Designing an antibody Fv against SecA

How can one binding surface satisfy both greasy and charged side chains? This site on the Bacillaceae preprotein translocase subunit SecA sets leucine- and isoleucine-rich strands beside loops bearing lysines and acids, so a binder must cover hydrocarbon without stranding polar groups.

Target sequence: MFAVHFFEKKNLLLSQLLNRVPTEGEDLKIKGRKAKVTSVTNVDEKIVHVQVVVETVTKSKFVVDNAKKKKK

Starting design: VH: EVQLVESGGGLVQPGGSLRLSCAASGYDIEVFIMNWVRQAPGKGLEWMGWINTYTGTTIYADSVKGRFTFSLDTSKSTAYLQMNSLRAEDTAVYYCARNDLYLNLAYWGQGTLVTVSS VL: DIQMTQSPSSLSASVGDRVTITCKASQNVSSYLAWYQQKPGKAPKALIYSASKLQSGVPYRFSGSGSGTDFTLTISSLQPEDFATYYCQQYYDVPLTFGQGTKVEIK

This is the structural model for those sequences.
């Protein structure tokens, strides 16, 4: 069992005990959001830090429309 | 700052039931595991188990397995301990405790006393 | 299960004394060992994690050492606020287990 800490940059997203360690490039869901593992660092035999990139644009067309509105 | 506040303790008869609450503030309760620890009067500390707030799974110490249930209401930022079939030996102060990134129990509530007596 | 045995069960000491408390695990726990301080009527307070690392806000007179099965908590110069019960705890494997405690009393 591993203590896995999920970070987006310096922000801790999740700190949980898991039976396996995620691998680099793996797709995950964290708190209902899609994330991709960008790196895995073994701090020691039980503690693992996992860097992820979380998909923050679930409404990309809407975000583009807002950007056009702000130009006015 | 991280704060944990237990409540719901009191006097209950043997065979009775009681639900304790652990209100968490200063962090997102879903991020960390929540532990329950108890201490009988004049005695040492006993780890009772934890709830994994990501998977919803639980681990119980043998002394409470089958009688106690951990649960979580994330909308209220509160963990619960349901105690059933209470016995005199369950008389204790009950704590919730949260680990730090190094897995030690860094944050503790103030505790709530449960007395099981006729 | 991993049993944790503390020595001594209690001790009497004077302000300024060097106090040493030992903790022995029944199995190798590597450095997954913590120390807690508890005063009467209060919740435990974290002192040491990873066997030797000081929790934030804890005075430097507290130190921890050891790995594997044998661990020591040292208070280099006992202060009036240090009269309390001290617990070691392994967090290497479930169930998490505590030592039985060491009560430090005023002489």
């Amino acid at each position: 069992m591993f203590a896995v800490h999920f970070f987006e940059k310096k922000n801790l997203l999740l700190s949980q005990l898991l039976n396996r360690v995620p691998t680099e490039g793996e797709d995950l869901k964290i708190k209902g959001r899609k994330a991709k593992v960008t790196s895995v660092t073994n701090v020691d035999e039980k503690i693992v830090h996992v860097q992820v990139v979380v998909e923050t644009v679930t409404k990309s067309k809407f975000v583009v429309d807002n950007a056009k509105k702000k130009k006015k | 700052e991280v704060q944990l506040v237990e409540s719901g303790g009191g006097l209950v008869q043997p065979g009775g039931s009681l639900r304790l609450s652990c209100a968490a503030s200063g962090y997102d309760i879903e991020v960390f595991i929540m532990n329950w620890v108890r201490q009988a009067p004049g005695k040492g500390l006993e780890w009772m188990g934890w709830i994994n707030t990501y998977t919803g799974t639980t681990i119980y110490a043998d002394s409470v397995k089958g009688r106690f249930t951990f649960s979580l209401d994330t909308s209220k930022s509160t963990a619960y301990l349901q105690m059933n079939s209470l016995r005199a030996e369950d008389t204790a102060v009950y704590y919730c405790a949260r680990n730090d990134l190094y897995l030690n129990l860094a944050y503790w509530g103030q505790g709530t006393l449960v007395t099981v007596s006729s | 299960d991993i049993q944790m045995t503390q020595s001594p069960s209690s001790l009497s000491a004077s302000v300024g004394d060097r106090v040493t408390i030992t903790c022995k695990a029944s199995q190798n726990v590597s450095s997954y060992l913590a120390w807690y301080q508890q005063k009467p009527g209060k919740a435990p307070k974290a002192l040491i994690y990873s066997a030797s690392k000081l929790q934030s806000g804890v005075p430097y007179r507290f130190s921890g050492s050891g790995s594997g099965t044998d661990f020591t908590l040292t208070i280099s110069s006992l202060q009036p606020e240090d009269f309390a019960t001290y617990y070691c705890q392994q967090y290497y494997d479930v169930p998490l287990t505590f030592g039985q405690g060491t009560k430090v009393e005023i002489k």

All structures and outcomes here are computed, so read every binding effect as a prediction rather than a measurement. Numbering runs sequentially along each chain. Residues marked VH or VL are the antibody's, and all others are the target's. Each mutant is compared with the parent sequence, the best design so far.

1. Problem: What does VH Val31→Thr + VH Leu101→Ile + VL Tyr92→Asn do to the starting design? Solution: Computed binding goes up, and this becomes the parent sequence. In CDR-H1, VH Thr31 keeps the backbone hydrogen bond to Ser15 and adds one to Lys31, while giving up Leu13, Leu14 and Gln16. VH Ile101 holds His5 but loses Leu12, and VL Asn92 retains only the backbone bond to Lys46. The new polar contact may outweigh these losses, though no swap is tested alone.

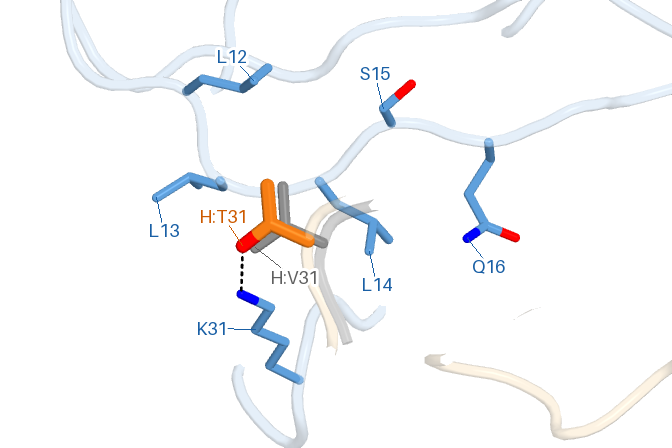
VH Val31→Thr near Leu12, Ser15 and Lys31, with the old side chain gray, the new one orange and target residues blue. Dashes in these pictures mark polar contacts in a single prediction; the description keeps to bonds found in a majority of the models.

2. Problem: How does VH Thr31→Tyr + VH Phe32→Tyr + VL Asn92→Glu fare? Solution: It underperforms badly in silico, with no reliable pose. VH Thr31 and VH Phe32 both lay against Leu12 and Ser15, where larger side chains may crowd the strand.

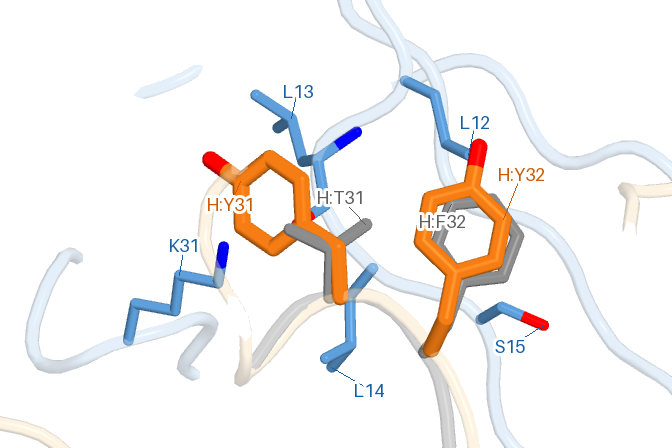
VH Thr31→Tyr + VH Phe32→Tyr overlaid on the parent's pose, near Leu12, Ser15 and Lys31.

3. Problem: What follows from VH Asn52→Ala + VH Leu103→Ser + VL Tyr32→Phe? Solution: The mutant is far less likely to bind, by the model, and its placement is uncertain. Each swap removes something the parent uses: the amide bonding to Gln16, the hydrocarbon against Ala3 and Ile47, and the hydroxyl that presumably bonds to Asp44.

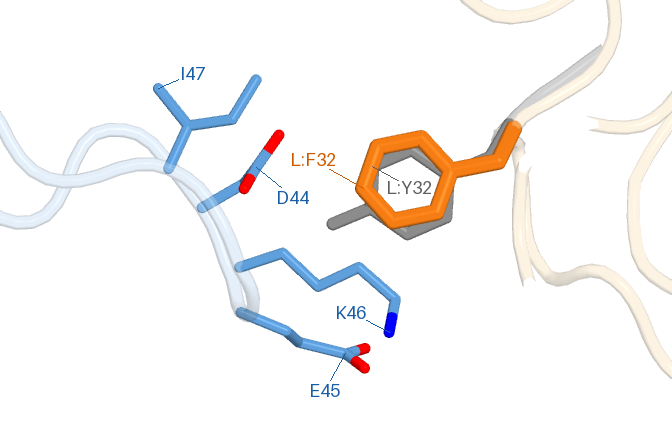
VL Tyr32→Phe overlaid on the parent's pose, near Asp44 and Lys46.

4. Problem: What is the effect of VH Asn52→Asp + VL Tyr32→Leu + VL Asn92→Asp? Solution: Computed binding drops sharply, and no trustworthy complex emerges. Leucine cannot reproduce the hydrogen bonding of VL Tyr32 to the Asp44–Lys46 loop, and VL Asp92 may be repelled by that loop's acids.

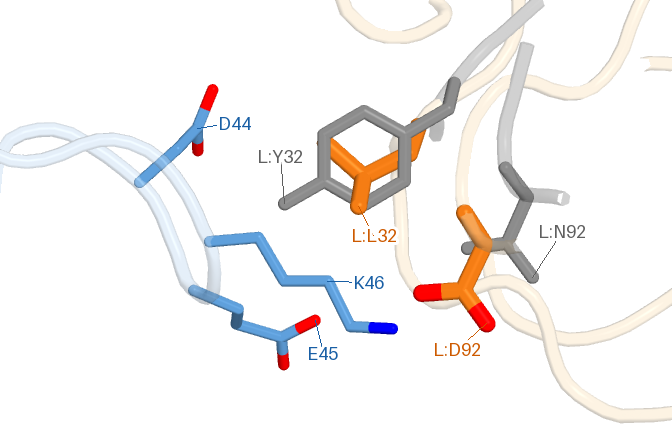
VL Tyr32→Leu + VL Asn92→Asp beside Asp44, Glu45 and Lys46.

5. Problem: Does VH Asp28→Thr + VH Tyr54→Arg + VH Ile101→Phe help or hurt? Solution: It hurts greatly in silico, leaving the pose unresolved. VH Asp28 formed a salt bridge with Lys31, and VH Tyr54 rested on Leu14 and Lys31. Removing the acid and adding a cation near that lysine is plausibly unfavorable.

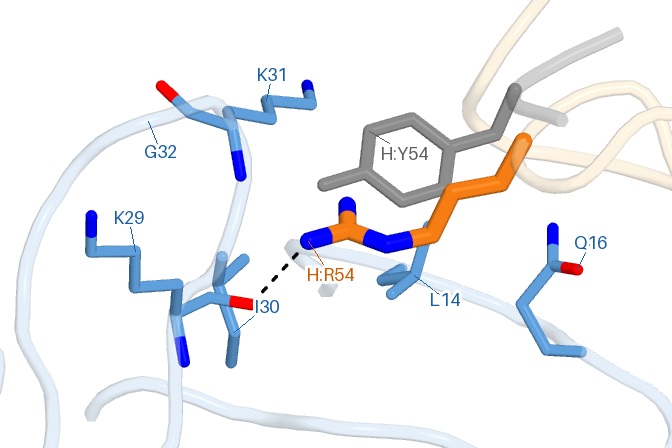
VH Tyr54→Arg near Leu14, Gln16 and Lys31.

6. Problem: What happens with VH Glu30→Asp + VH Tyr102→Met + VH Leu103→Gln? Solution: Computed binding goes down. VH Asp30 gains a salt bridge to Lys31 and VH Met102 settles against Ile47, but VH Gln103 makes no lasting contact where leucine covered Ala3 and Ile47. Losing that nonpolar cover may cost more than the additions return.

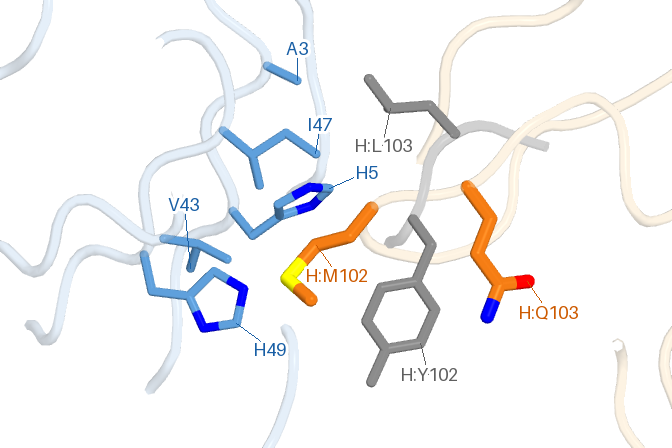
VH Leu103→Gln + VH Tyr102→Met near Ala3 and Ile47.

7. Problem: How does VH Thr31→Val + VH Phe32→Tyr + VL Asn92→Gln compare? Solution: The model finds it less likely to bind. VH Val31 regains Leu13, Leu14 and Gln16 but forfeits the hydrogen bond to Lys31, while the other swaps preserve their contacts. This fits a useful role for threonine's hydroxyl without proving it.

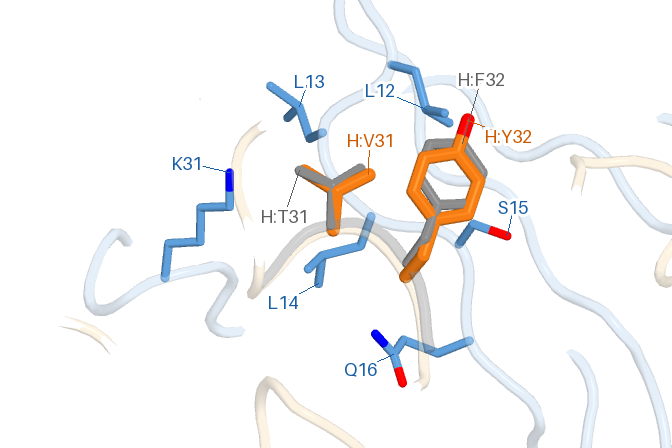
VH Thr31→Val + VH Phe32→Tyr near Leu12, Leu14, Ser15 and Lys31.

8. Problem: What comes of VH Asp28→Glu + VH Phe32→Met + VH Tyr54→Asn? Solution: Computed binding falls steeply, with no dependable docking. The charge that paired with Lys31 survives, so the likelier cost is losing the flat aromatic faces against Leu12 and Leu14.

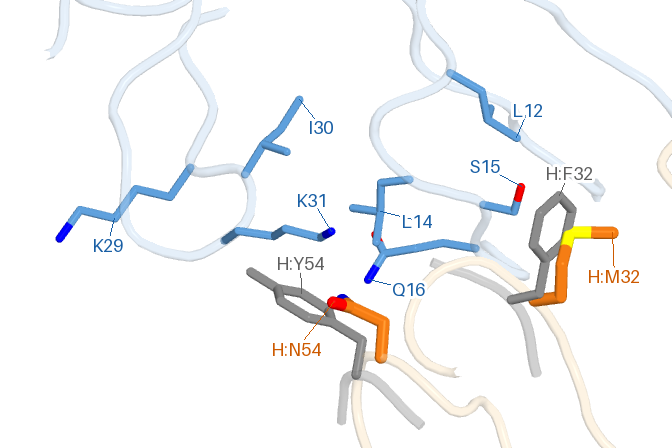
VH Tyr54→Asn + VH Phe32→Met near Leu12, Leu14 and Lys31.

9. Problem: What does VH Phe32→Tyr + VL Tyr32→Glu + VL Asn92→Tyr do? Solution: This mutant heavily underperforms in silico and cannot be placed with confidence. VL Glu32 puts an acid where tyrosine hydrogen-bonded to Asp44, which probably turns attraction into repulsion.

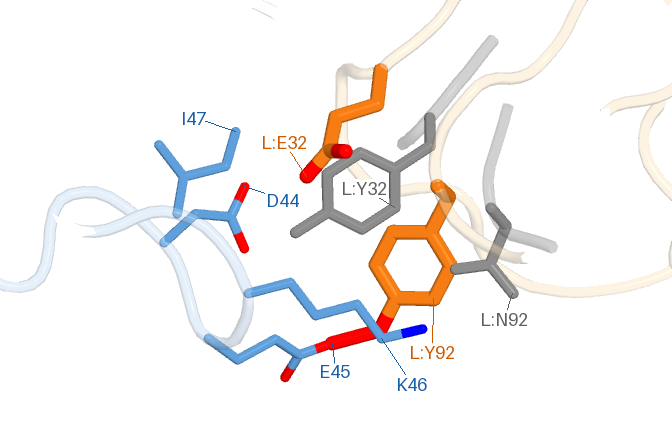
VL Tyr32→Glu + VL Asn92→Tyr beside Asp44, Glu45 and Lys46.

10. Problem: What is predicted for VH Asp28→Tyr + VH Tyr102→Asp + VL Tyr32→Lys? Solution: Binding is much less likely, by the model, which settles on no pose. VL Lys32 could in principle pair with Asp44, but it lacks the ring that lay along Lys46. The salt bridge to Lys31 also loses its acid, and VH Asp102 brings charge near the nonpolar Ile47.

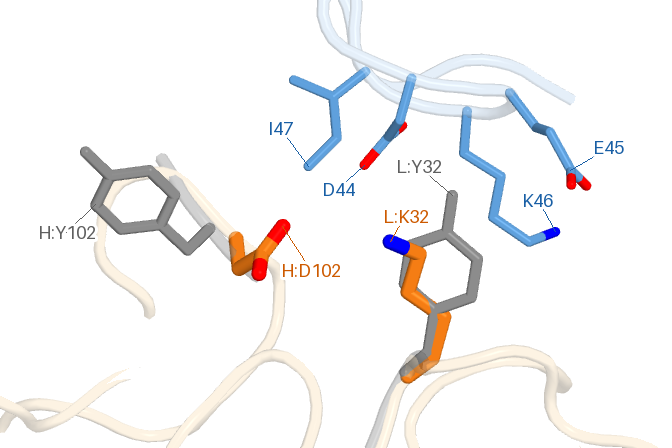
VL Tyr32→Lys + VH Tyr102→Asp overlaid on the parent's pose, near Asp44, Lys46 and Ile47.

11. Problem: How does VH Asn52→Ser + VH Ile101→Leu + VL Ser30→Asp fare? Solution: It outperforms the parent sequence in silico and replaces it. VH Ser52 keeps the bond to Gln16, VH Leu101 reaches Leu12 as well as His5, and VH Thr31 picks up Leu14 and Gln16. Yet VL Asp30 sits near the like-charged Glu45, VH Tyr54 releases Lys31 and VH Leu103 releases Ile47, so the contacts only partly explain the gain.

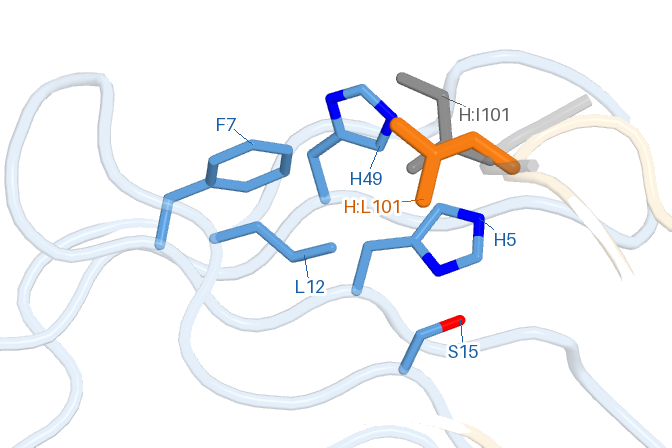
VH Ile101→Leu near His5 and Leu12.

12. Problem: What follows from VH Ser52→Glu + VL Tyr32→Arg + VL Asn92→Ile? Solution: Computed binding plunges, and the pose is unreliable. Glutamate may be too long for serine's spot beside Gln16. Like lysine, arginine at VL 32 offers Asp44 an opposite charge but may not reproduce tyrosine's fit along the loop.

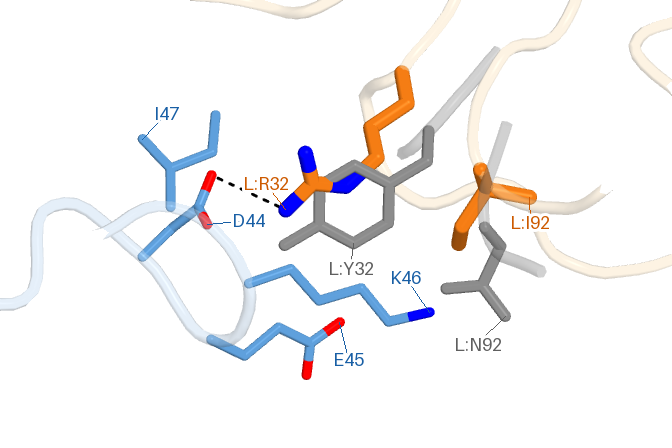
VL Tyr32→Arg + VL Asn92→Ile beside Asp44, Glu45 and Lys46.

13. Problem: What is the effect of VH Ile33→Tyr + VH Leu101→Asn + VL Tyr32→His? Solution: The mutant is far less likely to bind, by the model. VH Tyr33 adds a bond to the Leu17 backbone, but VH Asn101 stops packing against His5 and Leu12. VL His32 loses its packing on Asp44 and its bond to the Lys46 backbone, and VH Ser52 lets go of Gln16. These losses apparently dominate.

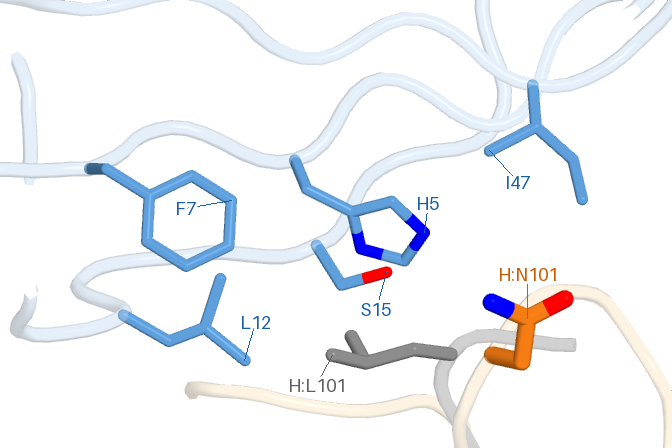
VH Leu101→Asn near His5 and Leu12.

14. Problem: What happens with VH Ile33→Arg + VH Ser52→Asn + VH Leu101→Ile? Solution: Computed binding goes up greatly, giving a new parent sequence. VH Arg33 lies against Leu17, VH Asn52 bonds to Gln16, and VH Ile101 keeps His5 but not Leu12. VH Tyr54 recovers Lys31 and VH Leu103 recovers Ile47. Two swaps are reversions, so only VH Arg33 and VL Asp30 separate this design from mutant 1. The arginine forms no salt bridge, and the contacts leave the size of the gain unexplained.

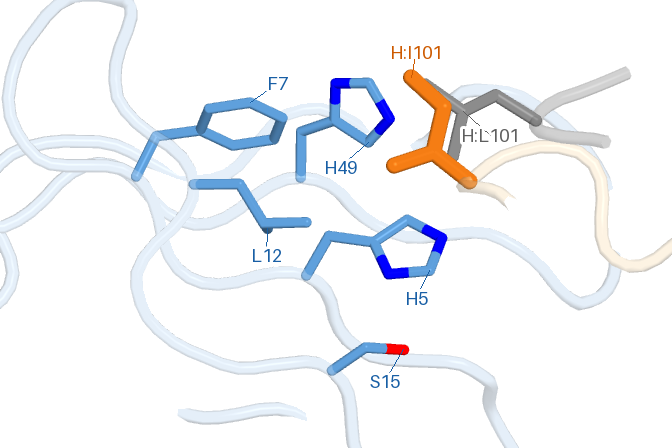
VH Leu101→Ile near His5 and Leu12.

15. Problem: How does VH Phe32→Leu + VH Arg33→Gln + VL Asn92→Ser compare? Solution: It underperforms severely in silico, with no credible pose. All three side chains shrink, which may loosen the packing on Leu12 and Leu17 and the hydrogen bonding to Lys46.

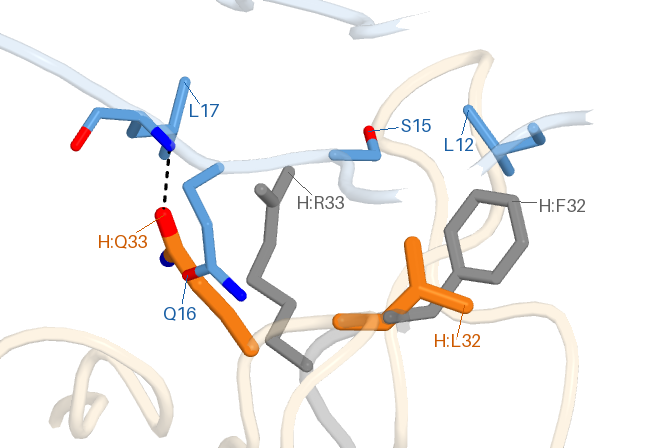
VH Phe32→Leu + VH Arg33→Gln near Leu12, Ser15 and Leu17.

16. Problem: What comes of VH Phe32→Tyr + VH Asn52→Leu + VH Tyr54→Ala? Solution: Computed binding goes far down. VH Tyr32 keeps phenylalanine's contacts, but VH Leu52 trades the Gln16 hydrogen bond for contact with Leu17. VH Ala54 only grazes Leu14 and Gln16 and loses Lys31. The damage therefore probably lies in CDR-H2.

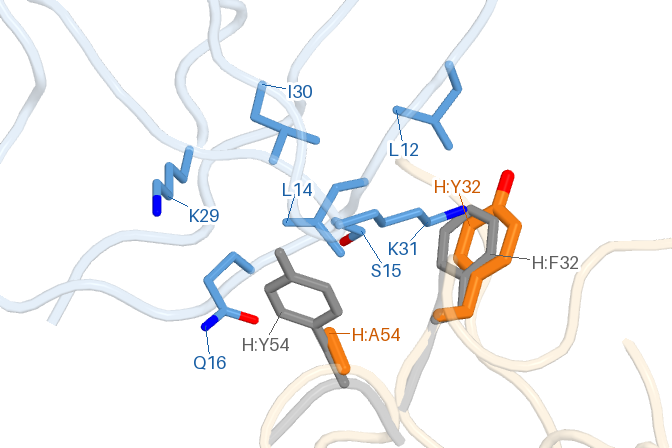
VH Tyr54→Ala + VH Phe32→Tyr near Leu12, Leu14, Gln16 and Lys31.

17. Problem: What does VH Thr31→Val + VH Arg33→Glu + VH Ile101→Leu do? Solution: The model rates it far less likely to bind and cannot place it reliably. VH Val31 and VH Leu101 both occurred in well-placed designs, so suspicion falls on the acid beside Leu17, although losing the hydroxyl near Lys31 may contribute.

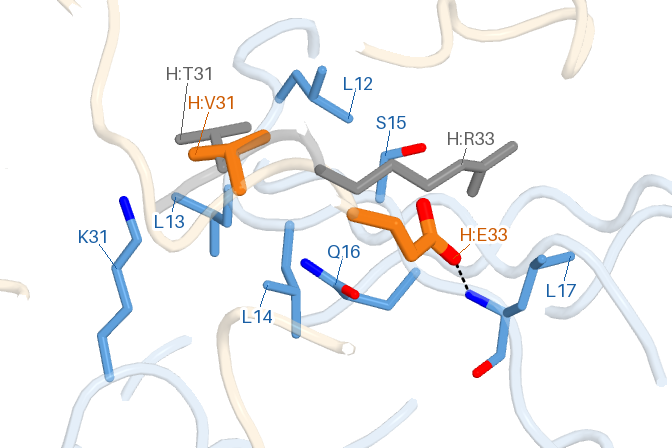
VH Thr31→Val + VH Arg33→Glu near Leu12, Leu17 and Lys31.

Mutant 14 is the best overall, with a confidently modelled interface and far better predicted binding than the start. It carries VH Val31→Thr + VH Ile33→Arg + VH Leu101→Ile + VL Ser30→Asp + VL Tyr92→Asn.

Final design: VH: EVQLVESGGGLVQPGGSLRLSCAASGYDIETFRMNWVRQAPGKGLEWMGWINTYTGTTIYADSVKGRFTFSLDTSKSTAYLQMNSLRAEDTAVYYCARNDIYLNLAYWGQGTLVTVSS VL: DIQMTQSPSSLSASVGDRVTITCKASQNVDSYLAWYQQKPGKAPKALIYSASKLQSGVPYRFSGSGSGTDFTLTISSLQPEDFATYYCQQYNDVPLTFGQGTKVEIK

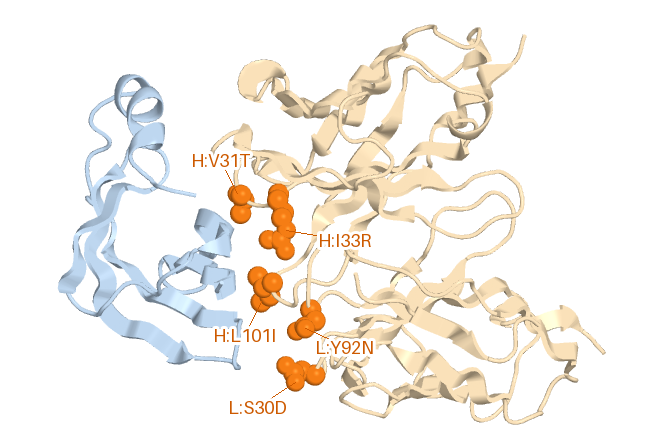
The whole final complex, with the target pale blue, the binder pale orange and side chains that differ from the start as orange spheres.

What does this target want? Since the swaps came in groups, each preference is an inference. Along the Leu12–Leu17 strand, the predictions favor aromatic cover from VH Phe32, VH Tyr54 and the unvaried VH Trp50, with VH Arg33 against Leu17. They favor compact polar partners nearby: VH Asp28 and VH Thr31 for Lys31, and asparagine or serine at VH 52 for Gln16. CDR-H3 does best with branched hydrocarbon, meaning isoleucine or leucine at VH 101 against His5 and leucine at VH 103 against Ala3 and Ile47. The Asp44–Lys46 loop is best served by VL Asn92 and by the ring and hydroxyl of VL Tyr32.

The predictions disfavor replacing the contacting aromatics, putting polar side chains at VH 101 or VH 103, adding bulk at VH 31, and placing acids at VH 33, VH 52, VL 32 or VL 92.